# Recognition of a TetR-family regulator by a helical minibinder

The target was a transcriptional regulator of the TetR family from Actinomycetes, possibly a single domain of the full protein. Its site was a largely helical surface where Val15, Met63 and Phe101 lay among charged residues such as Asp12, Glu16 and Arg66.

Target sequence: MPAEDPRQRAIDAAVELFHREGFGAVGIDRLTTSIGMSKRTLYKYFDSKDDLLLAVLDSCEGMALRDLPDEDDDSSPRDRILAVFDAQAKYCTDPDFAGCFFVNIATEFRDPDHRAVRIAADHKAKLTQFLVRQARLAGVAAPDDLAEQLTVLHTGAADYALLYGHYPDSTRTAVAALLTAAGL

Starting binder, 70 residues: SVDEIVRKAKTKREAKEILKYLLDILREMKPKASEEEREKIDKLEKRARFLLYHFIFGGEAAWERFQEQR

This is the structural model for those sequences.
Amino acid sequence: MPAEDPRQRAIDAAVELFHREGFGAVGIDRLTTSIGMSKRTLYKYFDSKDDLLLAVLDSCEGMALRDLPDEDDDSSPRDRILAVFDAQAKYCTDPDFAGCFFVNIATEFRDPDHRAVRIAADHKAKLTQFLVRQARLAGVAAPDDLAEQLTVLHTGAADYALLYGHYPDSTRTAVAALLTAAGL
Amino acid sequence: SVDEIVRKAKTKREAKEILKYLLDILREMKPKASEEEREKIDKLEKRARFLLYHFIFGGEAAWERFQEQR
Repeated sequence: MPAEDPRQRAIDAAVELFHREGFGAVGIDRLTTSIGMSKRTLYKYFDSKDDLLLAVLDSCEGMALRDLPDEDDDSSPRDRILAVFDAQAKYCTDPDFAGCFFVNIATEFRDPDHRAVRIAADHKAKLTQFLVRQARLAGVAAPDDLAEQLTVLHTGAADYALLYGHYPDSTRTAVAALLTAAGL
Repeated sequence: SVDEIVRKAKTKREAKEILKYLLDILREMKPKASEEEREKIDKLEKRARFLLYHFIFGGEAAWERFQEQR
């Protein structure tokens, strides 16, 4: 057997399945077939499908930030914020687009106190933290409020795209208006 | 480097398969490696996993951006 870390191999295989097909729709038989592992072996490492999901979420460390602009270039805070939404628009046109993985977890469980939802929210919060930093760099009077508004738009645009099958191009217009009103 | 090997893929699907294969090889090598070699293997594994998840979560758009940046 070429793999020496069966736990991480199972996690890596489950990431794509849960993202593309949805956590609830992916049964144990689907997992064991895709991973190439027996049910007995899988349950040796994970007490349940929920425990596997928690490990998947932990393994996604840093993924929320990887689509964000670098902060060490010459771009203005305004341009960095706009770049977040431009990147989102591109991502939402992908034929494999399945929404935001972390927001989808909240929709699946409908319980903000559930461990999986708390971890997913922590991942999403990294986007908001980036937006707060840009607002502060630009001298915005209420940077947390602006970042919250932008996060609402970012979250809503992705769900809109999932619901209607196309990205809402008016999102960029709304973002630009908020930035102008805030003094950007 | 991991990036150079992955760029030889013609499709996102092929790139993901290459990354899964690279991860399997790196994990097999790690127990047999010296301490210095293990540190290098860990860096390569981190990069390979990052790219695999990047293509999973970002799809074709992430694959296209990866190819355009070099």

Every structure and binding outcome described here was computed, not measured. Each trial mutated the template, meaning the best design up to that point, and was compared with it.

## The third helix and the acidic edge

Trial 1 made R49N+G58Q. The binder's Arg49 had formed a salt bridge with target Asp12 and rested against Gln8, while Gly58 only grazed target Arg66 and Tyr91. There was reason to expect much weaker binding. No reliable pose emerged, so the lost charge could not be separated from possible crowding at position 58.

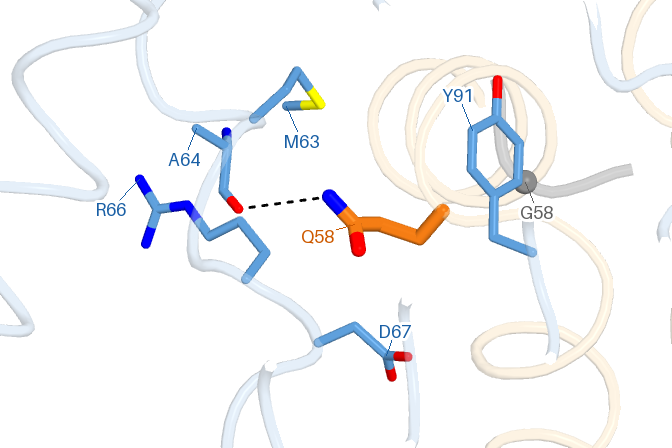
G58Q near target Arg66 and Tyr91, with the old side chain gray, the new one orange and target residues blue. Throughout, dashed lines are the polar contacts of just the one model drawn; some don't hold up in repeat predictions, and the text doesn't count them.

Trial 2 made I56F+F57L. Binder Ile56 had leaned on target Glu16, and Phe57 on Val15, His19, Cys60, Met63 and Phe101. The predicted association was less favorable than the template's. Phe56 added Val15, but Leu57 no longer reached Cys60, and binder Tyr53 traded its hydrogen bond to Ser59 for one to Gln8. Leucine may have filled this mostly nonpolar patch less well, though neither mutation was tested alone.

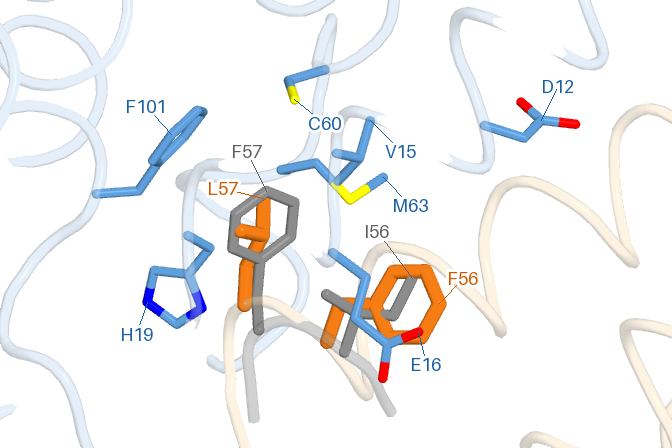
I56F+F57L beside target Val15, Glu16, His19, Cys60, Met63 and Phe101.

Trial 3, R49Q+F50L, replaced the arginine paired with target Asp12 and a phenylalanine lying against Met63 and Arg66. The model rated it worse than the template. Gln49 made a neutral hydrogen bond to Asp12, and Leu50 merely brushed Met63. Either the lost ion pair or the reduced packing could have been responsible.

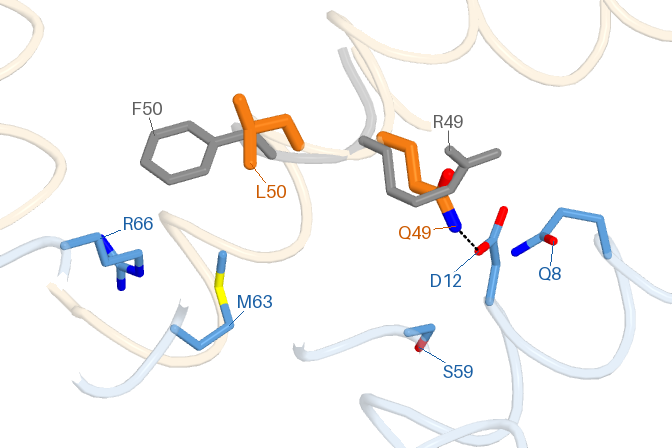
R49Q+F50L with target Gln8, Asp12, Met63 and Arg66.

Trial 4, L23I, changed a leucine in the binder's second helix that scarcely met target Asp12. Predicted binding was on par with the template. Ile23 remained just as peripheral. The salt bridges from binder Lys20 to Glu16 and from Arg27 to Asp12 disappeared, suggesting that they contributed little.

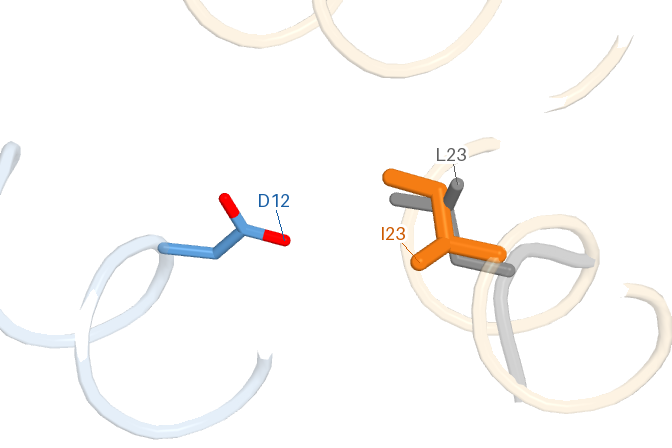
L23I beside target Asp12.

Trial 5, R49A, removed the side chain that met target Gln8 and Asp12. This variant performed worse in the prediction and could not be placed confidently on the target. The single mutation suggested that position 49 needed arginine's reach and charge, consistent with the asparagine and glutamine variants. The starting design remained the template.

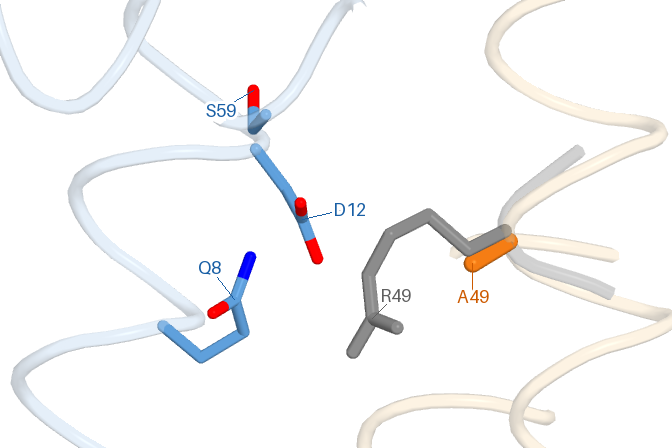
R49A with target Gln8, Asp12 and Ser59.

## The second helix and its neighbors

Trial 6, R27W, replaced the binder's other arginine paired with target Asp12. The modelled interaction gained greatly in strength, and this design became the template. Trp27 lay against Ala3, Glu4 and Asp5 in the target's N-terminal loop and hydrogen-bonded to the Glu4 backbone. Binder Asp24 now paired with Arg9 but also approached the like-charged Glu4, while the Lys20 bridge to Glu16 was lost. The broad indole ring probably offered the loop a surface to settle on.

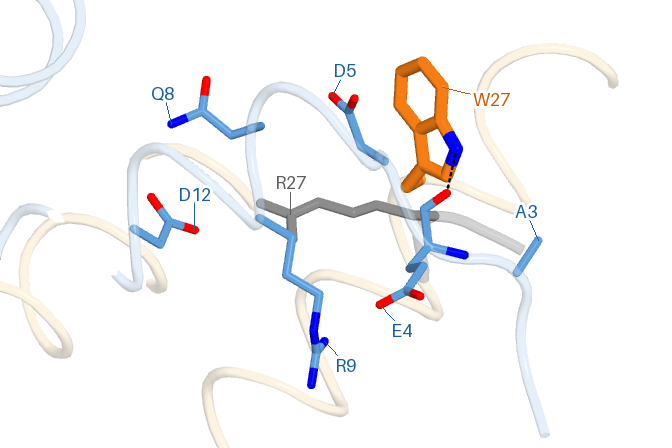
R27W with target Ala3, Glu4, Asp5 and Asp12.

Trial 7, I25V, shortened a side chain resting on target Pro2. Binding was expected to be neither stronger nor weaker, and the template stood. Val25 had no stable contact, and the hydrogen bond from binder Trp27 shifted from Glu4 to Asp5. The extra methyl group apparently mattered little.

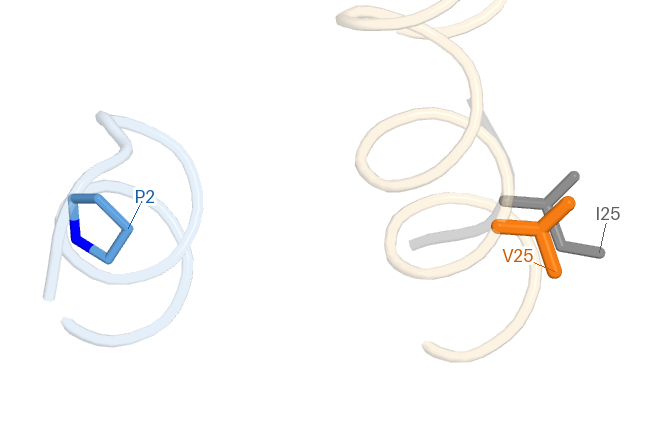
I25V beside target Pro2.

Trial 8 made D24G+E28Q. Both acids had touched target Pro2, and Asp24 had also contacted Glu4 and bridged to Arg9. The computed association was strongly favored, and both mutations entered the template. Gly24 barely met the loop, while Gln28 stayed on Pro2. Binder Trp27 lost its backbone hydrogen bond but reached Pro6, Tyr21 met Met1, and Arg65 met Tyr91. Removing negative charge near Glu4 and Asp5 plausibly outweighed the lost salt bridge, although the two mutations could not be credited separately.

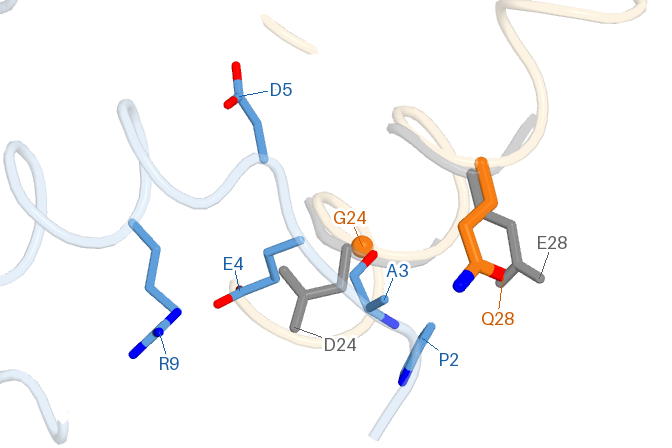
D24G+E28Q with target Pro2, Ala3, Glu4, Asp5 and Arg9.

## The two flanks of the interface

Trial 9, H54S, replaced a histidine that hydrogen-bonded to target Arg66 and lay against it and Asp67. The prediction placed it below the template. Ser54 only skimmed Met63 and Arg66; elsewhere, binder Phe50 gained Gly62 and Trp27 lost Ala3. Serine was probably too short to reproduce the ring's packing and hydrogen bond.

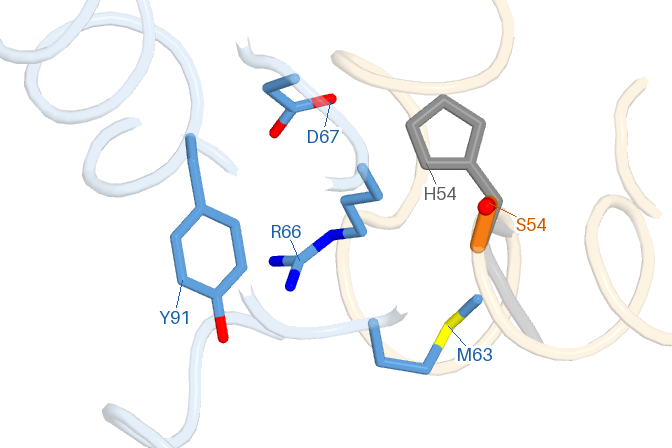
H54S with target Met63, Arg66 and Asp67.

Trial 10 made W27Y+Q28E, where Trp27 had covered target Ala3 through Pro6 and Gln28 had touched Pro2. Binding was predicted to be looser than the template's. Tyr27 kept only Glu4 and Asp5, while Glu28 retained Pro2 and added packing and a hydrogen bond to the backbone of Ala3. The different ring, the acid restored near an acidic loop, or both may have been at fault.

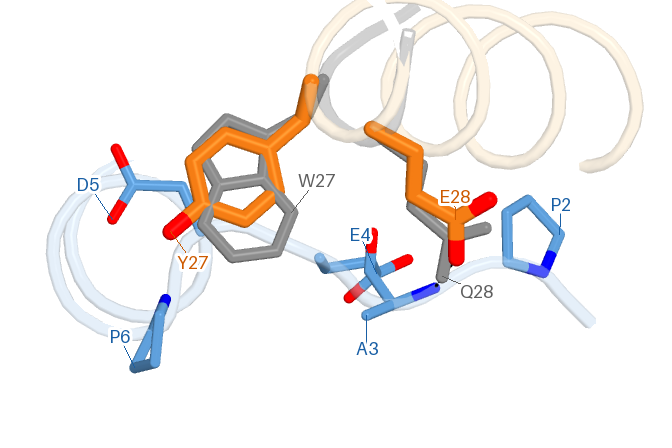
W27Y+Q28E along target Pro2 through Pro6.

Trial 11, E60N, altered a residue in the binder's fourth helix that made a backbone hydrogen bond with target Asp94. The variant performed on par with the template in the model. Asn60 kept the bond, which presumably did not depend on its side chain.

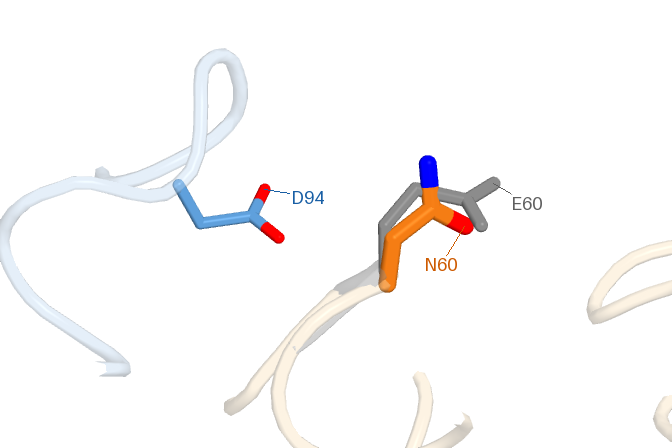
E60N beside target Asp94.

Trial 12 made H54S+R65K. His54 had engaged target Arg66 and Asp67, while binder Arg65 had bridged to Asp67 and rested on Tyr91, close to the like-charged Lys90. The predicted interaction lost a great deal of strength. Ser54 again made only glancing contact, and Lys65 kept just the salt bridge. Since H54S alone had cost less, arginine's flat guanidinium group probably supplied packing that lysine could not.

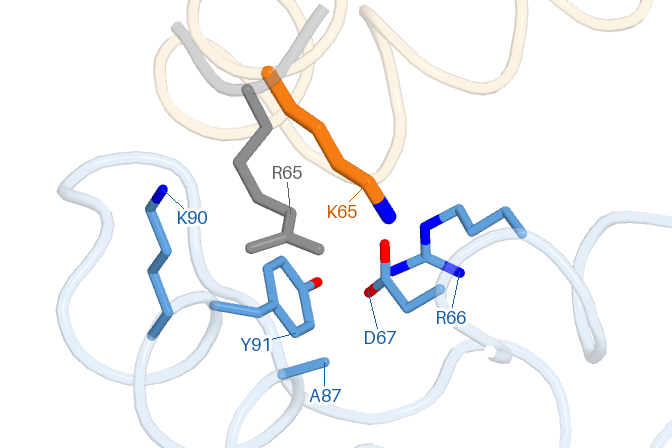
R65K with target Asp67, Lys90 and Tyr91.

Trial 13 made K20G+W27Y. Lys20 had hardly touched target Met1 and Glu4, whereas Trp27 had spanned Ala3 through Pro6. There were grounds to expect weaker binding. Gly20 remained marginal, and Tyr27 again missed Ala3 and Pro6. Tyrosine was common to this setback and trial 10, but glycine could also have destabilized the helix.

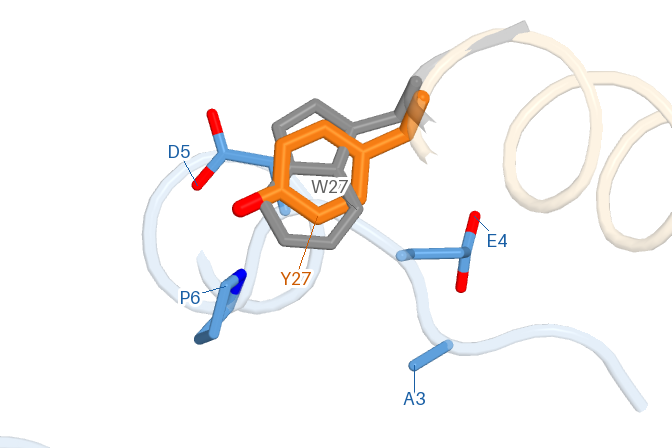
W27Y with target Ala3, Glu4, Asp5 and Pro6.

Trial 14, E60Q, returned to the residue whose backbone bonded with target Asp94. The modelled association matched the template's. Gln60 preserved the bond, as asparagine had, again suggesting that charge was unimportant here.

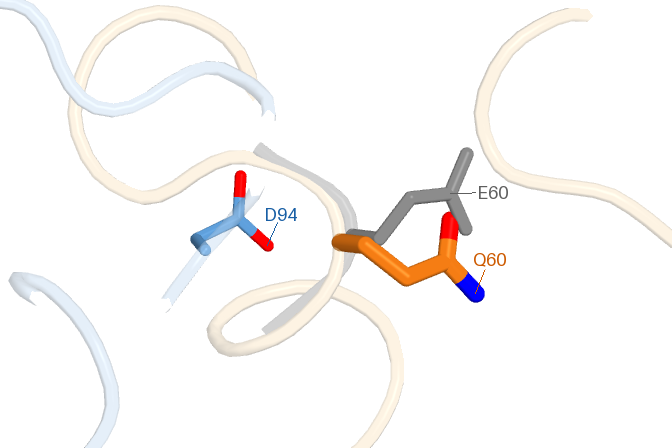
E60Q beside target Asp94.

Trial 15, W27F, changed the ring lying across target Ala3 through Pro6. The prediction found it roughly equivalent to the template, which was retained. Phe27 touched only Glu4 and Asp5, just as Tyr27 had. Reduced coverage therefore did not explain the tyrosine variants, whose hydroxyl group or accompanying mutations may have mattered more.

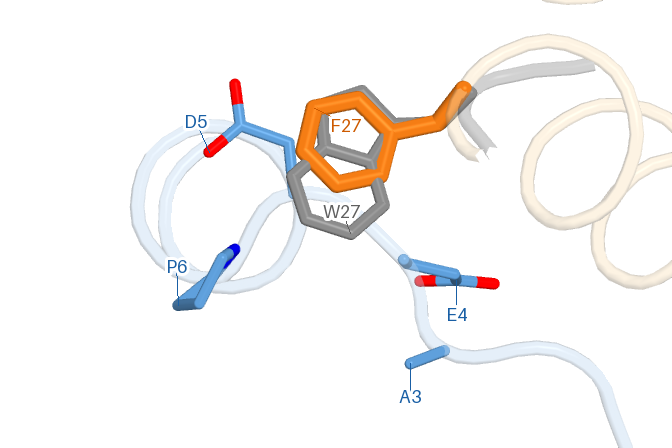
W27F with target Ala3, Glu4, Asp5 and Pro6.

## The central patch

Trial 16 made Y53H+F57E. Binder Tyr53 had hydrogen-bonded to target Asp12 and Ser59 and shared Val15, Cys60 and Met63 with Phe57, which also reached His19 and Phe101. Binding was predicted to be far looser. No dependable pose was found. Shortening one ring and placing a carboxylate against nonpolar residues probably disrupted the center of the interface, though their separate effects were unknown.

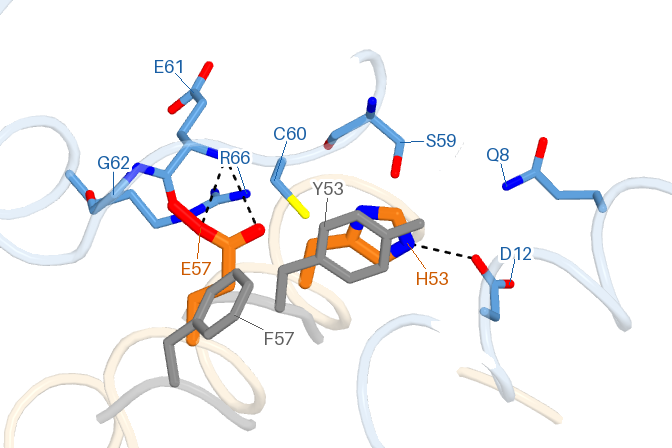
Y53H+F57E near target Asp12, Ser59 and Cys60.

## The interface as a whole

The best design came from trial 8 and carried D24G+R27W+E28Q. Its interface was modelled with confidence, and its predicted binding was far better than that of the starting design.

Final binder: SVDEIVRKAKTKREAKEILKYLLGILWQMKPKASEEEREKIDKLEKRARFLLYHFIFGGEAAWERFQEQR

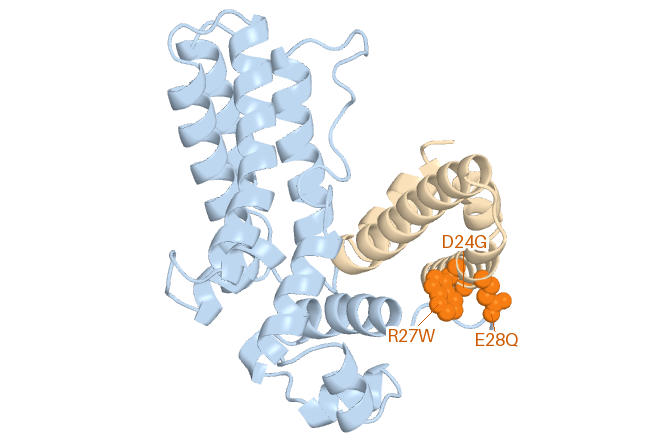
The final complex, with the target pale blue, the binder pale orange and the side chains changed from the start as orange spheres.

The predictions favored a binder with Tyr53 and Phe57 over the target's Val15, Cys60 and Met63, and Phe50 alongside, although these residues were only tested in paired mutations. Around them, they favored Arg49 against target Asp12, His54 against Arg66, and Arg65 against Asp67 and Tyr91. The target's N-terminal loop was best met by tryptophan or phenylalanine at position 27, with uncharged residues at 24 and 28. Positions 23, 25 and 60 tolerated the modest changes tried. The designs to avoid, by these predictions, were those that shortened the side chains at 49, 54 or 65, put smaller or charged residues on the central patch, or crowded acids against target Glu4 and Asp5.